# Changing a minibinder for a Chloropicon polyketide cyclase/dehydrase

The target is a polyketide cyclase/dehydrase from Chloropicon.

Target sequence: MIKRTARCKATRDTIWRTCFQDVTKWPEWDPDLKEVTDASGECVDGTTMTFHMADGGGPFFMKCASVSINNHLEFTGRFLLGFAGAKGTFDLKDTAKSTSAIPETEVVYTFGLTGVLGAIFGSLNKKGITKGVEEGLENIIAMSEAAQGKE

Starting binder: SDEIARLIAELERFADRAERGDDLSDEEREKLFEVMKKFAKATGMWEEFKKFFKKFFKEDGVDVE

Folding the sequences together gives this model.
Amino acid sequence: MIKRTARCKATRDTIWRTCFQDVTKWPEWDPDLKEVTDASGECVDGTTMTFHMADGGGPFFMKCASVSINNHLEFTGRFLLGFAGAKGTFDLKDTAKSTSAIPETEVVYTFGLTGVLGAIFGSLNKKGITKGVEEGLENIIAMSEAAQGKE
Amino acid sequence: SDEIARLIAELERFADRAERGDDLSDEEREKLFEVMKKFAKATGMWEEFKKFFKKFFKEDGVDVE
């Protein structure tokens, strides 16, 4: 599992609405995604969707496995008859310095491949996975701060 | 089947090495690819495997042909 933490000068609500609420917009911050199709709805518990990767990989069937709006997201996928999978999480928390005038959110992003084949693939492409997590998080911060645009 | 079970056991050993951060020699990478290919064909998921494999192995120069 790769884990990265960043500070974002935006409220948790602004981050959520900008980056997570509409799963079809996830490619705007995730450079590994080309397109998300077949979304069953907004990002809530049990929402399903299909990922199409920028490098031509996929389709990958995905699920929002645990959602607490503005606080926590877990998304998962199962592949190769369950011998491979993926798990990603976002956790949003107001920082101690956060105020209504100057909001600040701690964003924690984790991602990894699961199952026997996932462990092998993840290890062989650890650099690519790490880069994707770091770039995705950087984009989330930039997009959310722009959306906050005030204060 | 017994063949699928044996292939899973081989993959688990490679997964354990990968999780420890062990480097694989070129020969070991070739063996790993052959085991994965046999497993994907035996389980009927070769086409899905090729798509997944292309994403993760291309940077290491492993041939999917």

All structures and binding effects here are computed rather than measured, so they may be mistaken.

## Alanine 18 to tyrosine, methionine 36 to serine, phenylalanine 52 to methionine

What happens with one change in each of the binder's three helices?

The predicted effect is negative, so the starting binder remains the parent, the best design so far. In it, Ala18 makes a backbone hydrogen bond to target Ser123, Met36 rests on target Leu117 and Phe121, and Phe52 meets target Phe60, Phe79, Leu80 and Phe121. The candidate cannot be placed reliably, leaving the cause open.

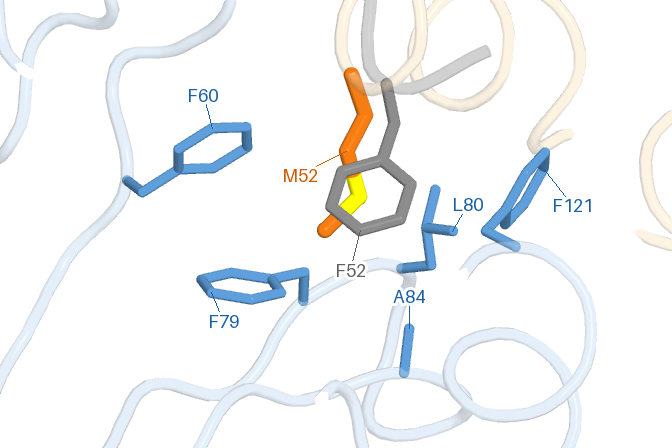
Phenylalanine 52 to methionine, with the old side chain gray, the new one orange, and target residues including Phe60, Phe79, Leu80 and Phe121 blue. Only one of the repeated predictions is pictured each time, with dashes for its possible hydrogen bonds; some don't hold up in repeat predictions, and the text doesn't count them.

## Phenylalanine 14 to tyrosine, phenylalanine 39 to leucine, glutamate 48 to valine

How does the binder fare when helix 1 gains a hydroxyl, helix 2 loses a ring and helix 3 loses a charge?

This is expected to hurt greatly. The parent's Phe14 only grazes target Ile120, but its Phe39 lies against target Phe83 and Leu117, and its Glu48 hydrogen-bonds to the backbone of target Leu80. A valine side chain cannot make that bond, though the candidate's actual contacts are too uncertain to read.

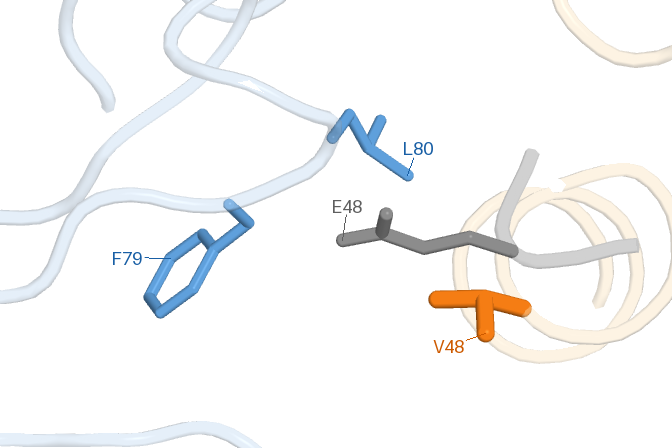
Glutamate 48 to valine, beside target Phe79 and Leu80.

## Glutamate 12 to valine, alanine 18 to valine, glutamate 48 to asparagine

What do two valines in helix 1 and an amide in helix 3 do?

The modelled interface deteriorates. Binder Val18 touches target Ser123, but the backbone hydrogen bond is gone. Binder Val12 and Asn48 hardly reach target Val116 and Leu80, respectively, and the bond to Leu80 also disappears. These replacements may be too short to stand in for glutamate.

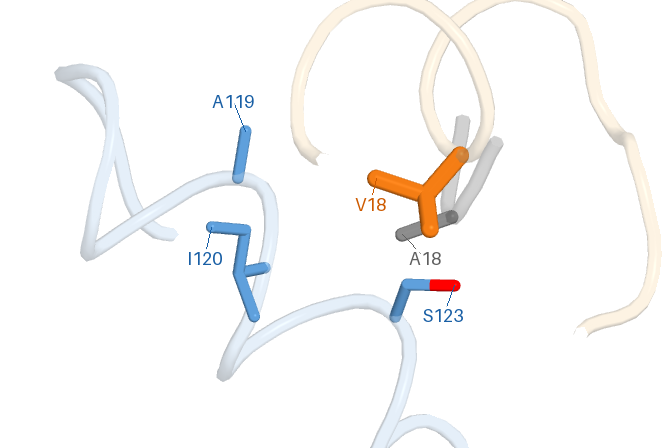
Alanine 18 to valine, near target Ala119, Ile120 and Ser123.

## Methionine 45 to isoleucine

Does a branched side chain early in helix 3 matter?

The predicted effect is neutral, and the parent stays. Binder Ile45 keeps methionine's contacts with target Leu80 and Leu81 but loses Phe83, and some packing elsewhere slips. The site appears to tolerate either nonpolar shape.

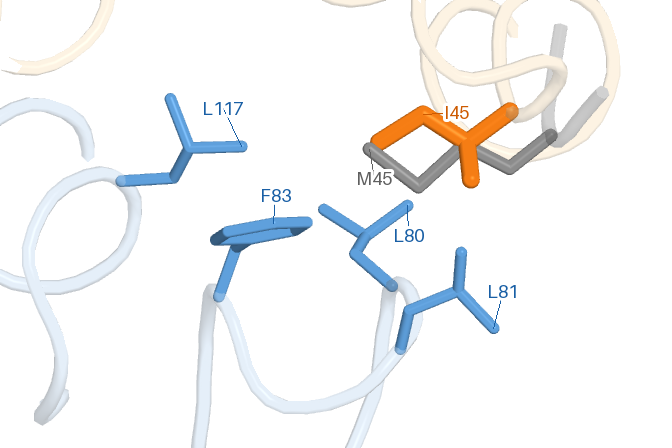
Methionine 45 to isoleucine, with target Leu80, Leu81, Phe83 and Leu117.

## Leucine 32 to valine, methionine 45 to glutamate, phenylalanine 49 to histidine

What if helix 2 gets a shorter side chain and helix 3 becomes more polar?

The predicted effect is strongly negative, with no trustworthy model of the complex. In the parent, Leu32 covers target Ile120, while Met45 and Phe49 together cover target Leu80, Leu81, Phe83 and Phe121. Burying polar groups on this oily surface is probably costly, although no change is tested alone.

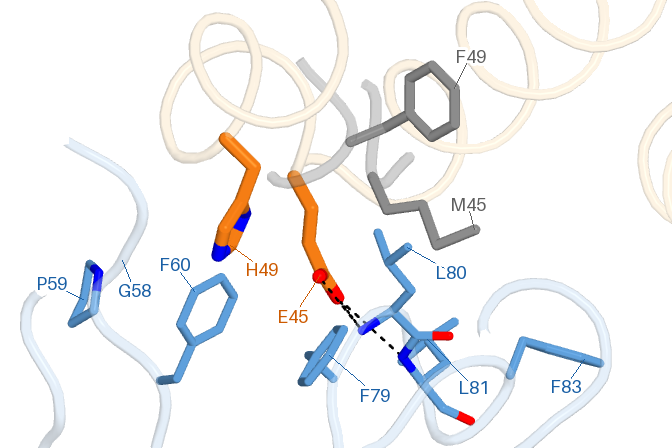
Methionine 45 to glutamate and phenylalanine 49 to histidine, near target Phe79, Leu80, Leu81 and Phe83.

## Methionine 45 to isoleucine, phenylalanine 52 to methionine, phenylalanine 56 to lysine

How does helix 3 take three changes at once?

The modelled interface holds level, and nothing is carried forward. Binder Ile45 loses target Phe83, Met52 loses target Phe121, and Lys56 only brushes target Phe121 and Asn125, where phenylalanine sat closely. Packing by helix 1 also thins, but new contacts from binder Thr43 to target Phe83 and binder Phe49 to target Leu117 may compensate.

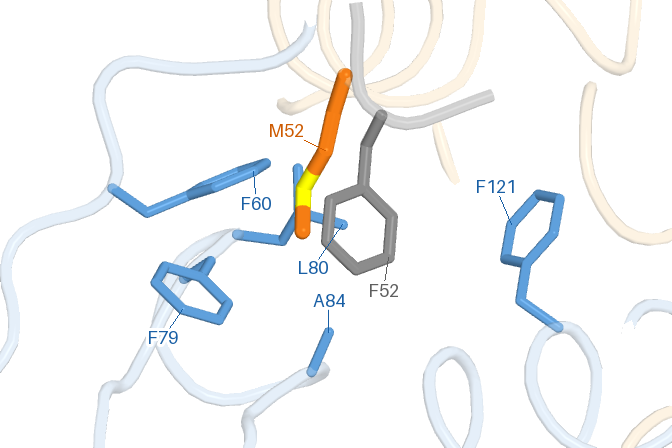
Phenylalanine 52 to methionine, among target Phe60, Phe79, Leu80 and Phe121.

## Isoleucine 8 to phenylalanine

What does an aromatic ring do early in helix 1?

It is expected to help, and this candidate becomes the parent. Binder Ile8 lies against target Phe83, whereas Phe8 reaches target Val116 as well. The gain belongs to this single change, probably because the larger ring bridges neighboring nonpolar surfaces.

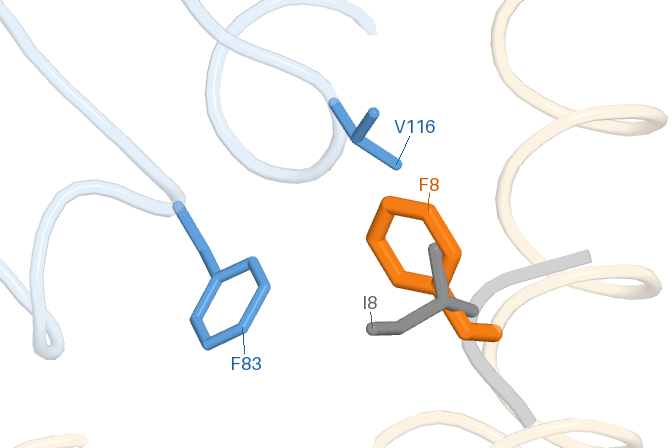
Isoleucine 8 to phenylalanine, with target Phe83 and Val116.

## Alanine 18 to leucine, arginine 29 to histidine, phenylalanine 52 to methionine

With binder Phe8 in place, what follows from these changes across all three helices?

The modelled interface improves, and all three pass into the new parent. Binder Ala18 only skims target Ala119 and Ser123, while Leu18 settles against target Ile120, Ser123 and Leu124. Binder position 29 stays at the fringe of target Leu124, and Met52 keeps target Phe60, Phe79 and Leu80 but gives up Phe121. Leucine's added coverage is a plausible reason, though this candidate does not isolate it.

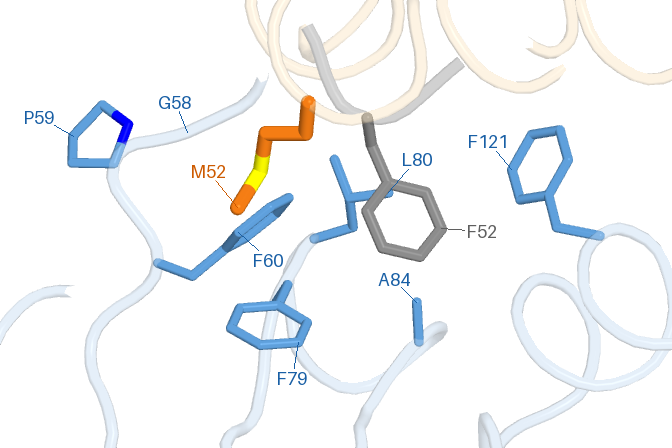
Phenylalanine 52 to methionine, near target Phe60, Phe79, Leu80 and Phe121.

## Phenylalanine 8 to methionine, leucine 11 to valine, methionine 52 to alanine

How do smaller nonpolar side chains perform in helices 1 and 3?

They are expected to hurt badly. Binder Met8 retains the ring's partners, but Val11 loosens leucine's contact with target Ile120, and Ala52 keeps target Phe60 while losing Phe79 and Leu80. The trimmed side chains probably leave gaps.

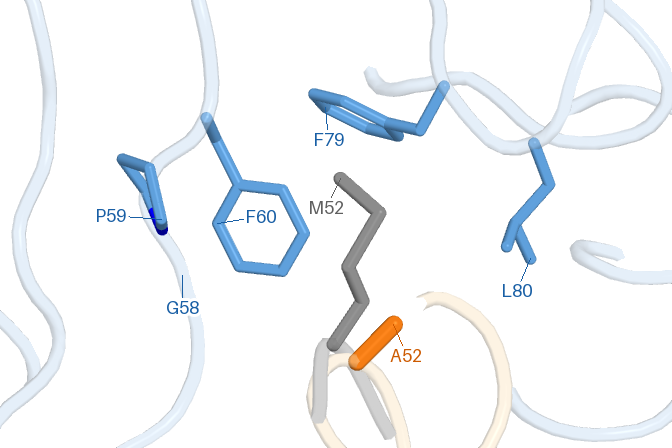
Methionine 52 to alanine, facing target Phe60, Phe79 and Leu80.

## Alanine 15 to leucine, leucine 18 to glutamine, phenylalanine 49 to tyrosine

What comes of extra bulk in helix 1 and hydrogen-bonding groups in helices 1 and 3?

The modelled interface deteriorates sharply. Binder Leu15 spreads from target Ile120 onto Val116 and Ala119. Binder Gln18 trades leucine's packing for a hydrogen bond to target Ser123, and Tyr49 keeps its partners while bonding to the backbone of target Leu117. The new bonds may not repay the cost of taking polar groups out of water, and Leu15 may crowd the helices.

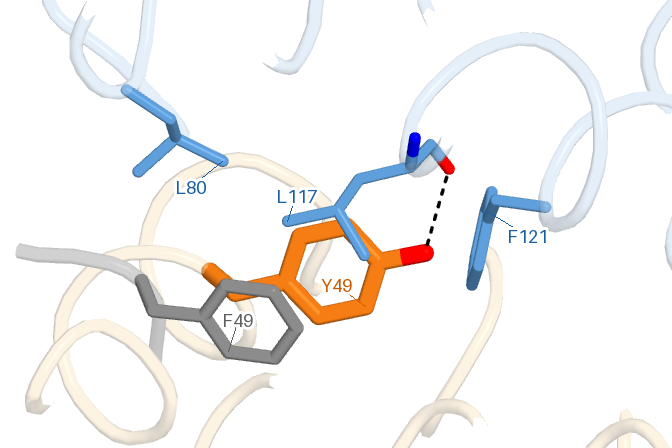
Phenylalanine 49 to tyrosine, with target Leu80, Leu117 and Phe121.

## Glutamate 19 to glutamine, phenylalanine 56 to tyrosine, glutamate 65 to asparagine

What if helix 1 and the tail each lose a charge while helix 3 gains a hydroxyl?

Little difference is predicted, so the parent stands. Binder Gln19 still meets target Ala119, Tyr56 still meets target Phe121 and Asn125, and position 65 has no lasting target contact either way. Neither charge seems essential.

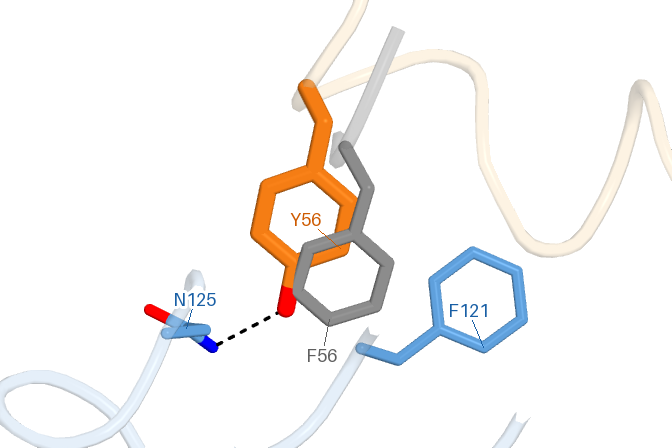
Phenylalanine 56 to tyrosine, beside target Phe121 and Asn125.

## Leucine 11 to phenylalanine, glutamate 12 to alanine, leucine 32 to proline

How do adjacent changes in helix 1 combine with a proline in helix 2?

The predicted effect is heavily negative, and the binder's placement becomes uncertain. The parent's Leu11 and Leu32 both press on target Ile120, while its Glu12 grazes target Val116. Proline lacks the backbone hydrogen a helix needs and may distort helix 2, though the larger Phe11 could also interfere.

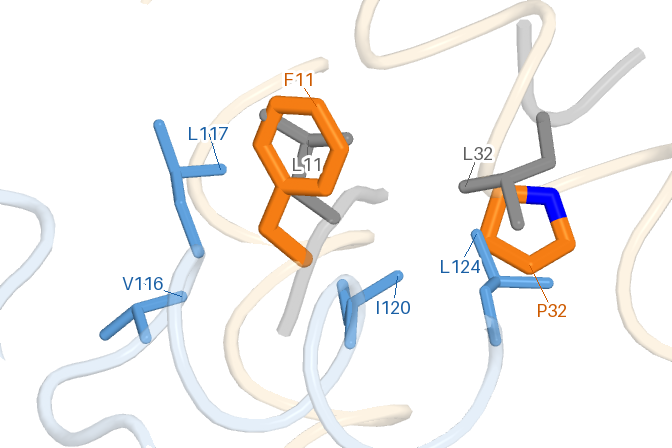
Leucine 11 to phenylalanine and leucine 32 to proline, near target Val116, Leu117, Ile120 and Leu124.

## Leucine 18 to valine

Does one carbon fewer make a difference late in helix 1?

It is expected to hurt. Binder Val18 still touches target Ile120 and Ser123 but no longer reaches Leu124. As the only change, it supports the idea that leucine's length is useful here.

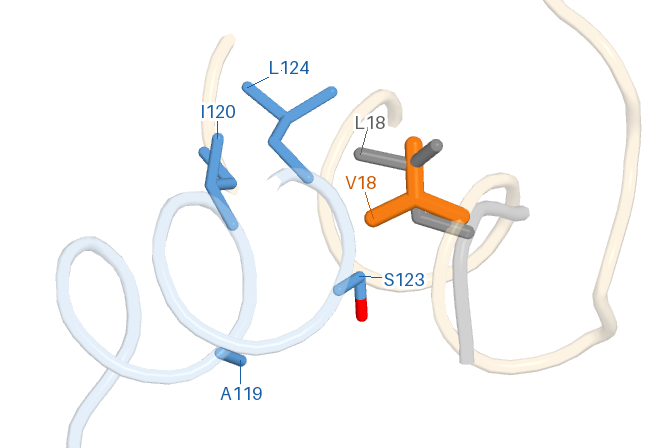
Leucine 18 to valine, with target Ala119, Ile120, Ser123 and Leu124.

## Methionine 45 to phenylalanine, methionine 52 to phenylalanine, phenylalanine 56 to histidine

What happens when all three of these helix 3 positions carry rings?

The modelled interface deteriorates greatly. Binder Phe45 exchanges target Phe83 for Leu81, Phe52 exchanges target Phe79 and Leu80 for Phe121, and His56 keeps target Phe121 and Asn125. Since Phe52 reaches Phe79 and Leu80 in the starting design, the trouble may lie in the combination.

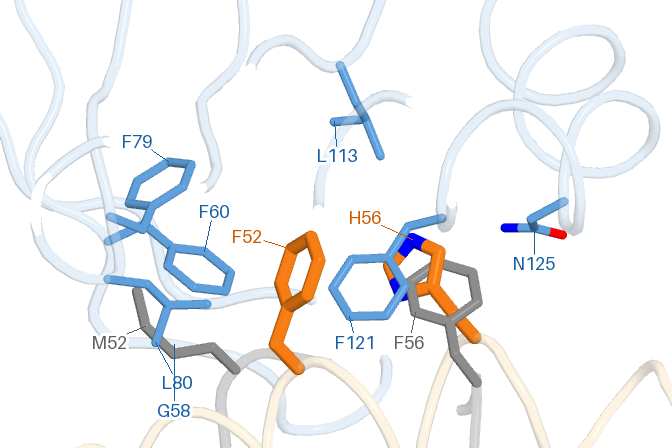
Methionine 52 to phenylalanine and phenylalanine 56 to histidine, near target Phe60, Phe79, Leu80, Phe121 and Asn125.

## Phenylalanine 56 to tyrosine

What does this hydroxyl late in helix 3 do on its own?

The predicted effect is about nil, and the parent keeps phenylalanine. Binder Tyr56 stays on target Phe121 but leaves Asn125, and binder Phe53 loses target Leu80. Either ring seems to serve.

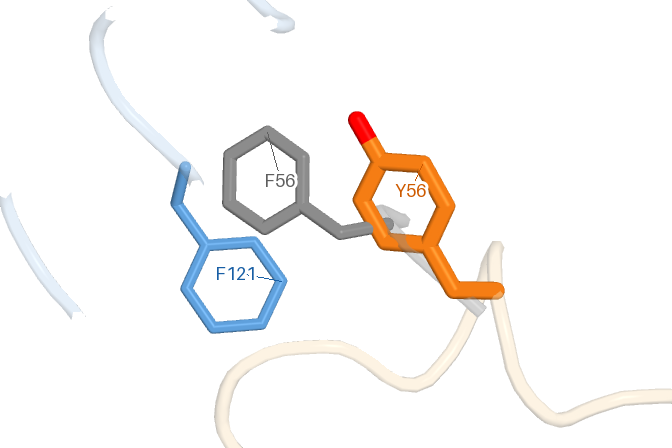
Phenylalanine 56 to tyrosine beside target Phe121, with the old binder overlaid on the new pose.

## Methionine 36 to valine, lysine 38 to arginine, methionine 45 to isoleucine

What results from branched side chains in helices 2 and 3, plus an exchange of basic residues?

The predicted effect is positive, and this candidate becomes the parent. Binder Val36 keeps target Phe121 but releases Leu117 and Ile120, while Ile45 keeps target Leu80 and shifts from Phe83 to Leu81. Binder position 38 has no steady partner before or after.

Elsewhere, binder Phe33 gains target Phe121 and binder Thr43 gains target Phe83, although other contacts lapse. Repacking may explain the gain, but no single change earns the credit, and Ile45 alone is neutral in the starting design.

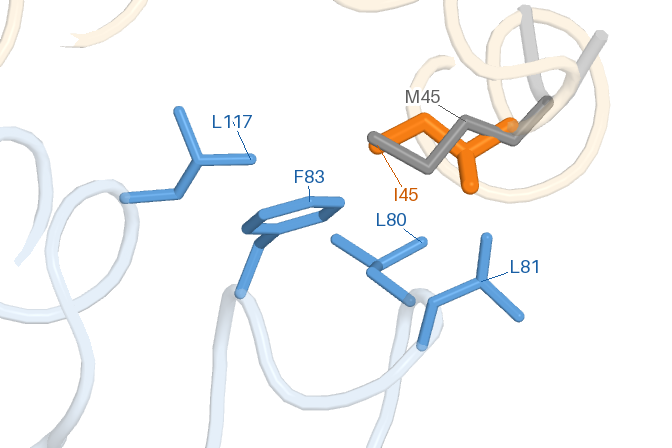
Methionine 45 to isoleucine, near target Leu80, Leu81, Phe83 and Leu117.

## Alanine 15 to isoleucine, leucine 32 to lysine, lysine 55 to isoleucine

How do isoleucines in helices 1 and 3 fare alongside a lysine in helix 2?

They are expected to hurt severely, and the parent stays. Binder Ile15 adds target Val116 and Ala119, and Ile55 gains target Phe121, but binder Leu18 loses target Ile120 and Leu124. Bulk at position 15 may lever helix 1 away, while binder Lys32 brings a charge near the nonpolar target Ile120.

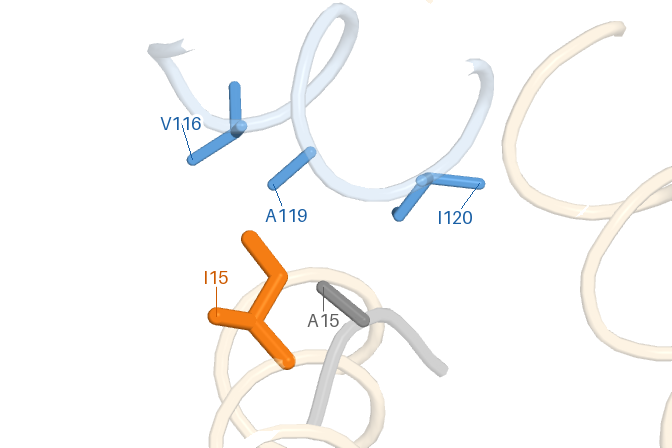
Alanine 15 to isoleucine, facing target Val116, Ala119 and Ile120.

## Which design comes out best?

The best design carries isoleucine 8 to phenylalanine, alanine 18 to leucine, arginine 29 to histidine, methionine 36 to valine, lysine 38 to arginine, methionine 45 to isoleucine and phenylalanine 52 to methionine. It is predicted to be far better than the start, and its interface is modelled with confidence.

Final binder: SDEIARLFAELERFADRLERGDDLSDEEHEKLFEVVKRFAKATGIWEEFKKMFKKFFKEDGVDVE

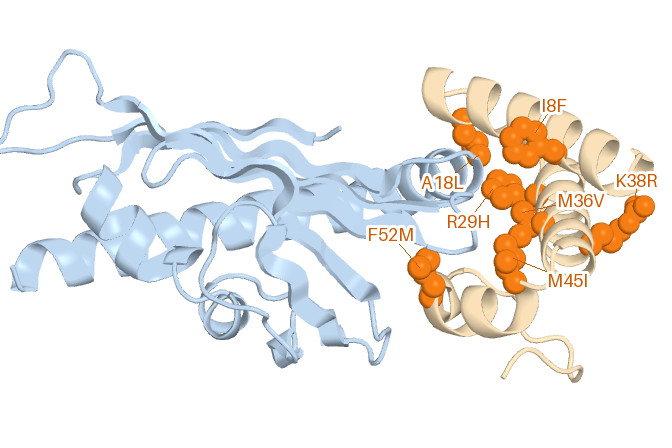
The whole final complex, with the target pale blue, the binder pale orange and side chains that differ from the start as orange spheres.

## What does this target want from a binder?

The predictions favor a broad nonpolar face. Along the target helix from Val116 to Asn125, they favor binder Phe8 bridging to target Phe83 and binder Leu18 reaching target Leu124, both supported by single changes. Binder Leu11, Ala15 and Leu32 surround target Ile120, while binder Phe33, Val36, Phe49, Phe53 and Phe56 gather around target Phe121. Tyrosine also serves at 56.

Around target Phe60 and Phe79 to Phe83, the favored binder offers a long, flexible Met52, isoleucine or methionine at 45, and support from Phe39, Thr43 and Glu48.

The predictions disfavor shortening binder Leu18. More tentatively, since these changes come in groups, they argue against bulk at 15, small side chains at 11 and 52, replacing Glu48 with shorter residues, proline at 32, and polar or charged groups at 18, 32, 45 and 49. They favor a close nonpolar fit over simply adding contacts or hydrogen bonds.